# Minibinder design against a bacterial thioredoxin family protein

The target is a bacterial protein of the thioredoxin family, or possibly one domain of it.

Target sequence: MPHIDDKGRRIMSVIRLLHTEGCHAYHEAFDEIEKALKEKGLPVRFEAVLITSEKEASEHKFFGSPAVQVNGQDVDPKAKMVTKYGASSCRPYFWKGKSYDYPPKEMILESLK

Starting binder sequence: QIIYEEEDDDYEEFEADDDEEAIDKADEIAKELGLNHWYMVYDEDGTIRFYARKGDKVYRFRKID

Predicted complex (target, then binder):
């Protein structure tokens, strides 16, 4: 169902892919996002953000690369426990007994609900 | 959800063999413009449009395929 405000403007979710320079899992994270979007079929705005400073990391609530956020919220449920942000280069993801260097599609899909 | 208003300006086209090459080219364009970010929109029909902003000027580019 398309979301349109009272002035005919489109309402859409924002997915951000945040990364540091040379992140080895950048393309894998992008591929997982594409898989999730293909499955949902919703209009979304995708943003890619290169984090280059501690200030940028704090502003974007970034604590490791790559990160995926839906409407400003990290897709990893464990991110709610994070109290320190930083321009770190790597973070692990865990989903249903497997470890990943990027958030798997199912983790992203749960955030798009 | 976040509501976005987007303005269409002049745009440039580029070629890419797949979406991974497309985002790499978008990253290069953003760097050439002095930016650390860019965005694109996925429409319900799968159309992809890429944008980069520098001040008040919006650059629009898309994958040709």
């Amino acid at each position: 169902m398309p979301h349109i405000d009272d002035k005919g403007r489109r309402i859409m979710s924002v997915i951000r892919l945040l990364h540091t320079e040379g992140c080895h899992a950048y393309h894998e994270a992008f591929d997982e996002i594409e898989k999730a979007l293909k499955e949902k079929g919703l209009p979304v705005r995708f943003e890619a953000v290169l984090i280059t400073s501690e200030k940028e990391a704090s502003e974007h609530k970034f604590f490791g690369s790559p990160a995926v956020q839906v409407n400003g919220q990290d897709v990893d449920p464990k991110a709610k426990m994070v109290t320190k942000y930083g321009a770190s280069s790597c973070r692990p993801y865990f989903w249903k007994g497997k470890s990943y260097d990027y958030p798997p599609k199912e983790m992203i899909l749960e955030s798009l609900k | 959800q976040i509501i976005y208003e987007e303005e269409d300006d002049d745009y440039e086209e580029f070629e890419a063999d797949d979406d991974e090459e497309a985002i790499d080219k978008a990253d290069e364009i953003a760097k050439e413009l002095g930016l650390n970010h860019w965005y694109m929109v996925y429409d319900e029909d799968g159309t992809i449009r890429f944008y980069a902003r520098k001040g008040d000027k919006v650059y629009r580019f898309r994958k040709i395929d």

The site centres on a target helix bearing Tyr26, His27, Phe30, Asp31 and Glu34, and a target strand running from Val44 to Leu50. The 65-residue binder lays its first helix against the former and pairs its second strand with the latter through backbone hydrogen bonds.

All structures and binding changes described here are computational predictions, not experimental observations. Each mutant is made from and compared with the reference, meaning the best design up to that point.

Mutant 1. Asp24Gly replaces a residue of the binder helix that hydrogen-bonds to target His27. Our model suggests that the replacement hinders recognition of the target, and the reference is kept. No reliable binding pose emerges. Glycine has no side chain to make the bond and tends to destabilize helices, and either could account for the decline.

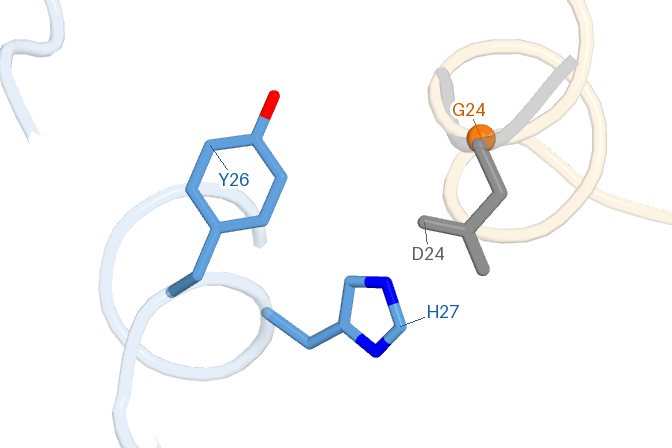
Asp24Gly near target Tyr26 and His27, with the old side chain gray, the new one orange and target residues blue, as in all close-ups. Here and below, any dashes link polar atoms that lie close in one sampled model; the discussion ignores those that don't recur across predictions.

Mutant 2. Glu6Asp + Leu35Val shortens two binder loop residues, neither in steady contact with the target. Should both replacements be made, recognition is predicted to improve, so this mutant becomes the reference. The new residues also stay off the target, while binder Val41 loses its contact with target Met12 and binder Tyr42 its backbone bond to target Val44. The contacts do not explain the gain, and neither replacement can be credited alone.

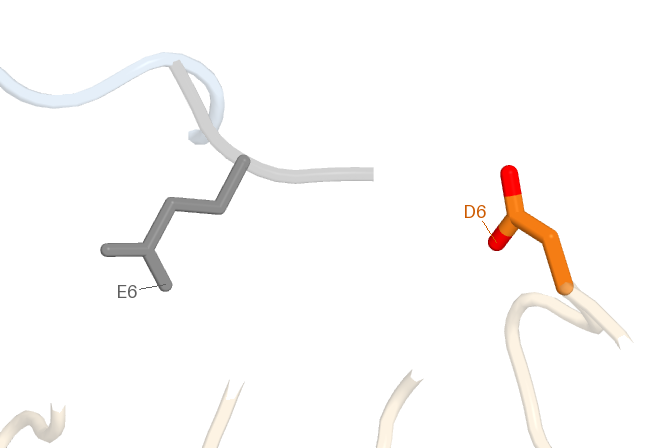
Glu6Asp, with no target residue close enough to be drawn.

Mutant 3. Tyr39Ile changes a binder strand residue that rests against target Arg45 and Glu47. As a result, much of the predicted affinity is lost, and the replacement is not kept. The model cannot place the binder with confidence. In this reference, the broad tyrosine ring may supply support that the shorter isoleucine does not.

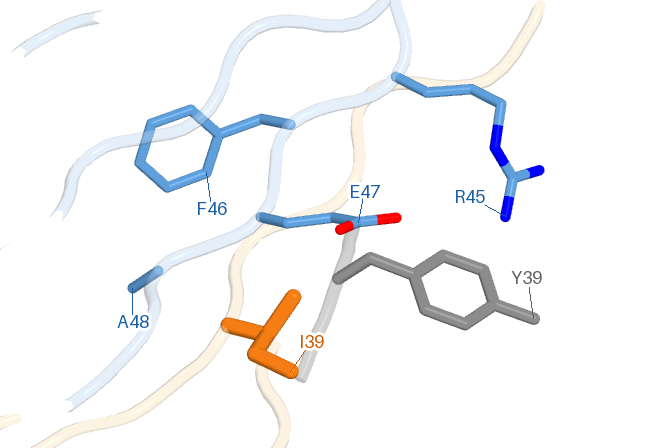
Tyr39Ile beside target Arg45, Phe46, Glu47 and Ala48.

Mutant 4. Glu20Tyr + Met40Ala alters both the binder helix and the strand. Glu20 touches target His27 and lies near the like-charged Asp31, while Met40 contacts target Phe30 and Phe46 and is backbone-bonded to the latter. Our model suggests that the pair has little effect on recognition, so the reference stands. Tyr20 touches His27 and hydrogen-bonds to Asp31, and Ala40 keeps Phe46 but no longer reaches Phe30. The effects may offset each other, or both may be small.

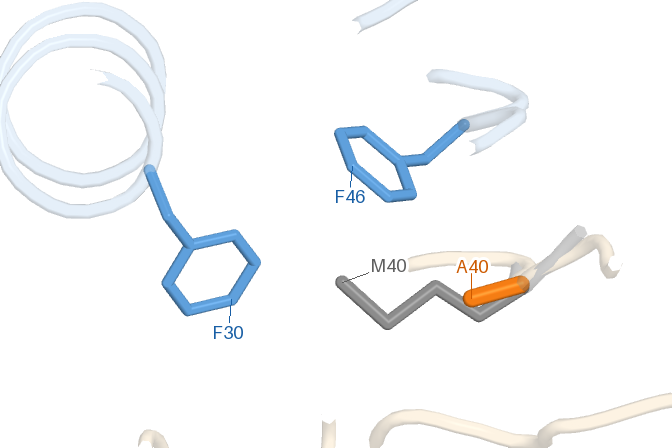
Met40Ala beside target Phe30 and Phe46.

Mutant 5. Asn36Lys changes the binder loop residue just before the pairing strand. The asparagine shares a backbone bond with target Leu50 and also hydrogen-bonds to the Leu50 backbone and to target Glu56. Should the replacement be made, recognition is expected to deteriorate, and it is dropped. Lysine keeps the backbone pairing, forms a salt bridge with Glu56 and hydrogen-bonds to target Thr52, but gives up the additional bond to Leu50. A compact amide probably fits here better than a long, flexible charged chain.

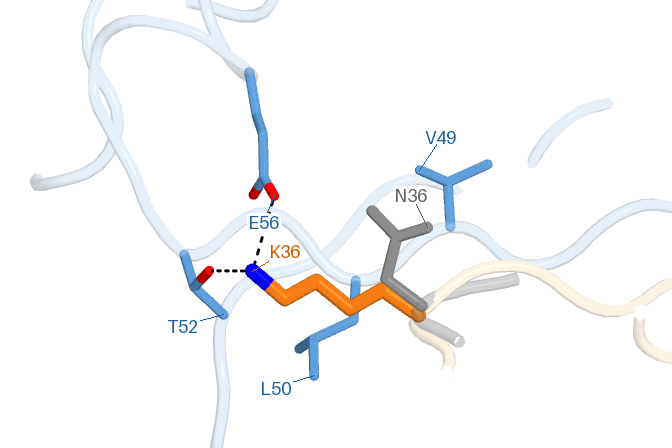
Asn36Lys among target Val49, Leu50, Thr52 and Glu56.

Mutant 6. Asp24Lys reverses the charge of the binder residue hydrogen-bonded to target His27. As a result, predicted affinity falls sharply, and the reference is retained. No dependable pose is found. Lysine suits helices yet does poorly, as glycine did, which suggests that the aspartate's interaction with the histidine is what matters.

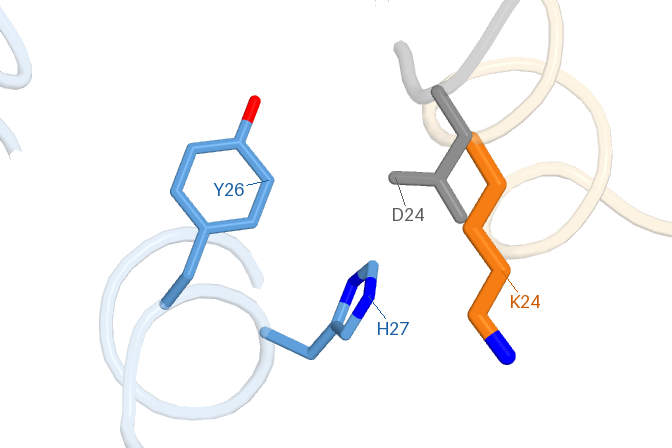
Asp24Lys near target Tyr26 and His27.

Mutant 7. Glu20Tyr + Met40Val again replaces the binder glutamate beside target His27 and Asp31 and the methionine against target Phe30 and Phe46. Our model suggests that this pair hinders recognition, and it is not carried forward. Tyr20 and residue 40 make the same contacts as in mutant 4, but the pose shifts: binder Asp27 trades its hydrogen bond to target Tyr26 for one to His19, and binder Trp38 leaves Phe46. Only valine in place of alanine separates the two mutants, so its branching close to the backbone may be what disturbs the fit.

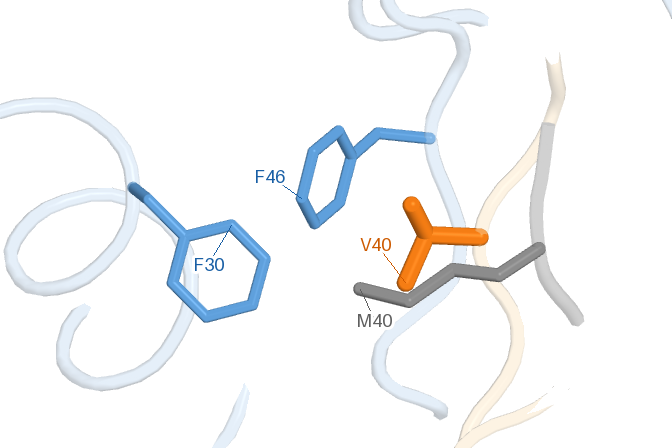
Met40Val beside target Phe30 and Phe46.

Mutant 8. His37Ser shrinks a binder strand residue that, in the current reference, only grazes target Ala48 and Val49. Should it be made, recognition is predicted to improve, and the mutant becomes the reference. Serine settles against Val49, although the salt bridge between binder Lys31 and target Glu21 disappears. A small side chain may let the paired strands sit together more comfortably.

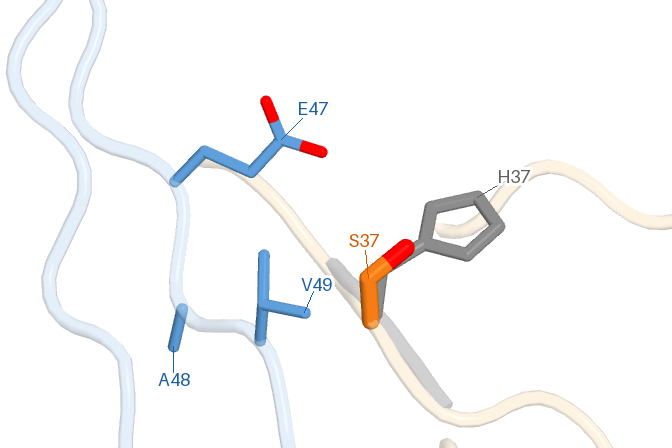
His37Ser beside target Glu47, Ala48 and Val49.

Mutant 9. Ser37Ile puts a larger, hydrophobic residue where the binder serine meets target Val49. As a result, a large amount of predicted affinity is lost, so serine stays. The complex has no trustworthy pose. Isoleucine might seem a natural partner for valine, but with histidine also trailing serine, the likely lesson is that this position tolerates little bulk.

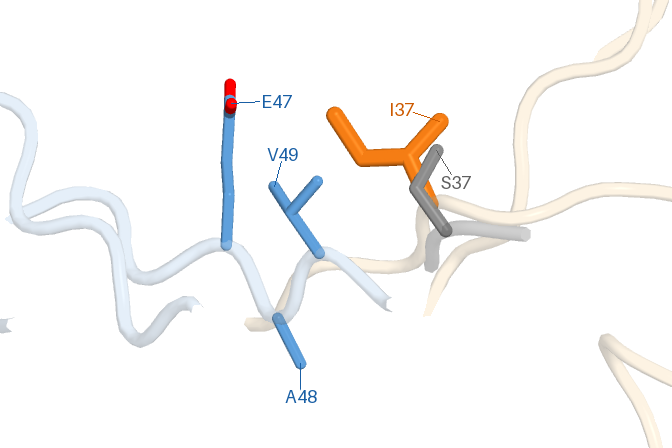
Ser37Ile beside target Glu47, Ala48 and Val49.

Mutant 10. Met40Ala, this time alone, trims the binder side chain lying against target Phe30 and Phe46. Our model suggests that recognition is about the same, and the reference is unchanged. Alanine gives up the packing on both rings but keeps the backbone bond to Phe46, and binder Tyr42 gains a hydrogen bond to target Glu34. Backbone pairing appears to count for more here than the methionine side chain.

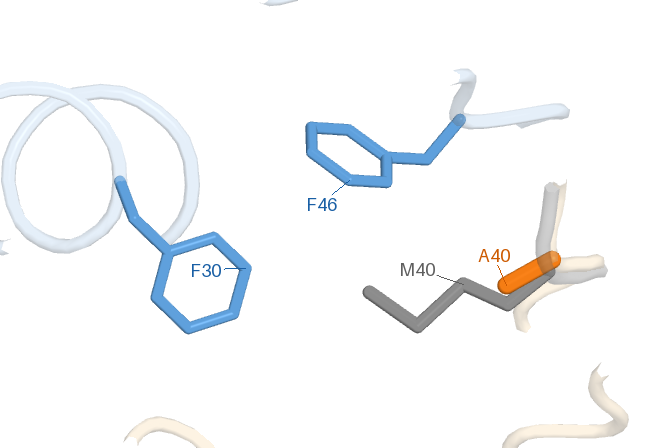
Met40Ala beside target Phe30 and Phe46.

Mutant 11. Trp38Pro replaces a binder strand residue that lies against target Phe46 and Ala48 and is backbone-bonded to Ala48. Should it be made, recognition is expected to deteriorate severely, and it is discarded. The model settles on no convincing pose. Proline lacks the backbone NH used in strand pairing and also removes a large aromatic surface, so either loss could be responsible.

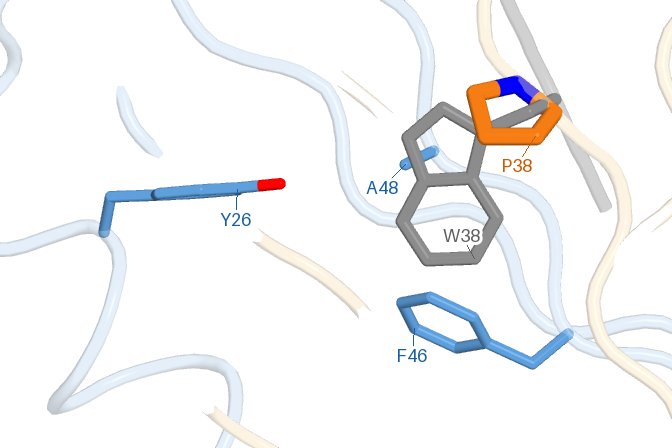
Trp38Pro near target Tyr26, Phe46 and Ala48.

Mutant 12. Ile23Gln + Asp27His changes two residues one turn apart on the binder helix. Ile23 nestles among target Tyr26, His27 and Phe30, and Asp27 touches and hydrogen-bonds to Tyr26. As a result of the pair, predicted affinity drops steeply, and neither is kept. The binder's placement becomes uncertain. A polar glutamine may suit the aromatic patch poorly, and histidine may not reproduce the bond to Tyr26, but their effects cannot be separated.

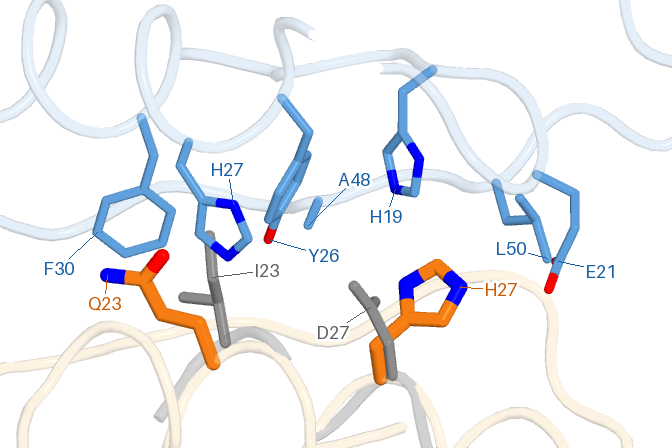
Ile23Gln + Asp27His facing target residues that include Tyr26, His27 and Phe30.

Mutant 13. Val41Ala shortens a binder strand residue that only brushes target Val44 and Arg45. Our model suggests that it leaves recognition essentially unaffected, so the reference remains. Alanine makes no steady target contact. Elsewhere, binder Lys31 regains its salt bridge with target Glu21, and binder Ser37 hydrogen-bonds to target Glu47. The valine evidently contributes little, and the added contacts bring no clear benefit.

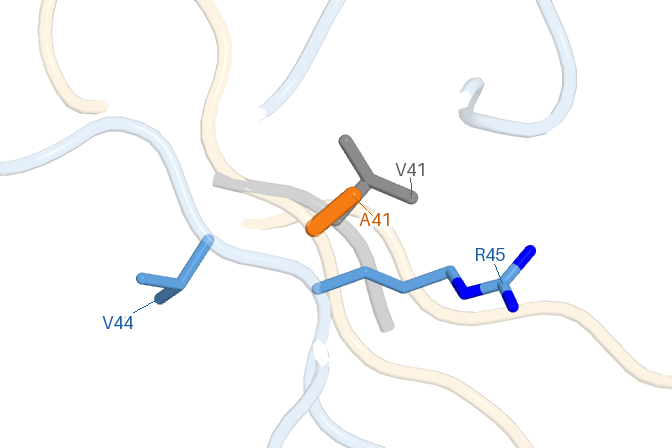
Val41Ala near target Val44 and Arg45.

Mutant 14. Glu20Arg + Tyr39Ile replaces the binder glutamate that touches target His27 near Asp31, together with the tyrosine resting on target Arg45 and Glu47. Should both be made, recognition is predicted to improve, and this mutant becomes the reference. Arg20 keeps the His27 contact and forms a salt bridge with Asp31, while Ile39 touches only Glu47. Turning repulsion into attraction is a plausible source of the gain, since Tyr39Ile alone fared badly in mutant 3. However, Glu20Arg is not tested alone, and Ser37, absent from mutant 3, may also change how isoleucine fits.

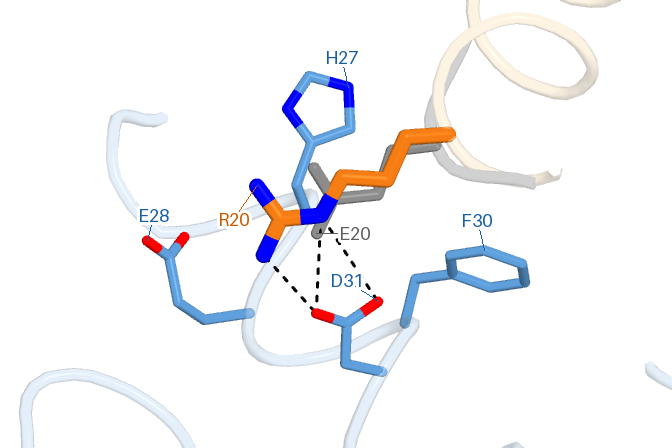
Glu20Arg near target His27, Glu28, Phe30 and Asp31.

Mutant 15. Asn36Lys + Asp43Tyr changes residues at either end of the binder's pairing strand. Asn36 touches target Leu50 and hydrogen-bonds to it and to Glu56, whereas Asp43 has no steady target contact in this reference. As a result of the pair, predicted affinity is greatly reduced, and the reference is kept. No credible pose is obtained. The direction agrees with Asn36Lys in mutant 5, but the larger drop could reflect Tyr43 or the changed background.

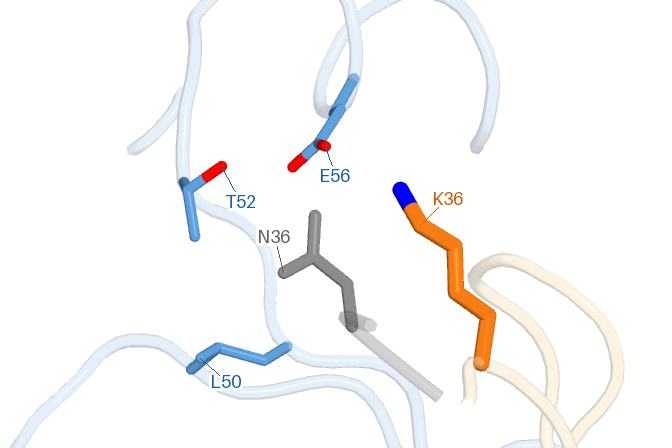
Asn36Lys near target Leu50, Thr52 and Glu56.

Mutant 16. Tyr4Pro + Met40Ala combines a binder loop position that has no steady target contact with the methionine against target Phe30 and Phe46. Our model suggests that recognition is largely unaltered, and the pair is not adopted. Pro4 stays off the target, and Ala40 retains its contact and backbone bond with Phe46. This again suggests that the methionine's reach to Phe30 is dispensable.

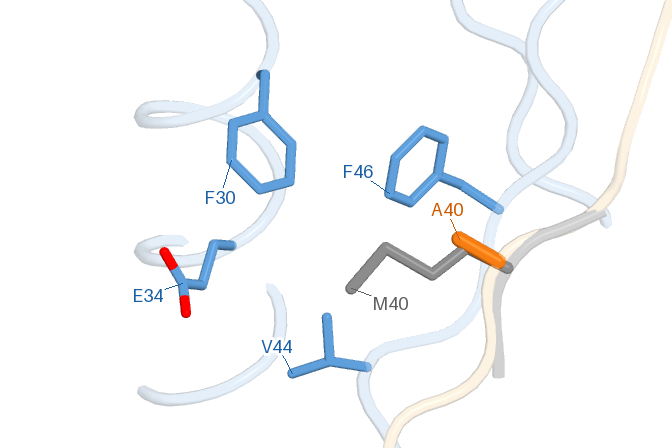
Met40Ala among target Phe30, Glu34, Val44 and Phe46.

The best design overall is mutant 14, which carries Glu6Asp + Glu20Arg + Leu35Val + His37Ser + Tyr39Ile. It is predicted to bind far better than the starting design, and its interface is modelled with confidence.

Final binder sequence: QIIYEDEDDDYEEFEADDDREAIDKADEIAKELGVNSWIMVYDEDGTIRFYARKGDKVYRFRKID

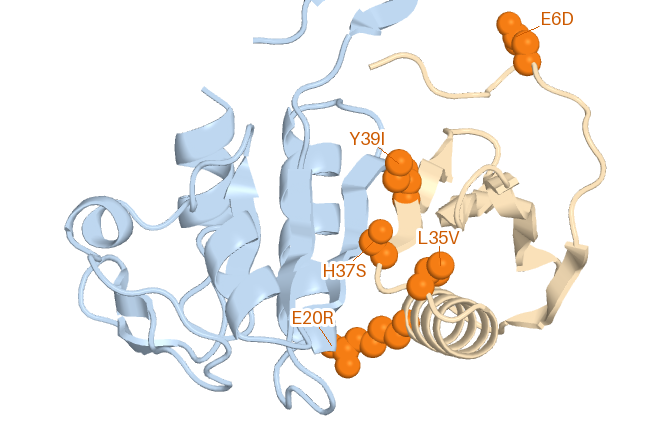
The final complex, with the target pale blue, the binder pale orange and the side chains that differ from the start shown as orange spheres.

Along the target strand, the predictions favor backbone pairing of binder residues 36, 38, 40 and 42 with target Leu50, Ala48, Phe46 and Val44. They favor asparagine at 36, a small residue such as serine at 37, and keeping tryptophan at 38. Position 40 accepts methionine or alanine, and 41 valine or alanine. Isoleucine at 39 does well only in the design that also has Arg20 and Ser37.

Against the target helix, the predictions favor Asp24 as a hydrogen-bond partner for target His27, hydrophobic Ile23 in the aromatic patch and Asp27 at target Tyr26, the last two tested only together. A positive side chain at binder position 20, opposite target Asp31, also appears useful. The computed results argue against glycine or lysine at 24, lysine at 36, bulk at 37, proline at 38 and valine at 40.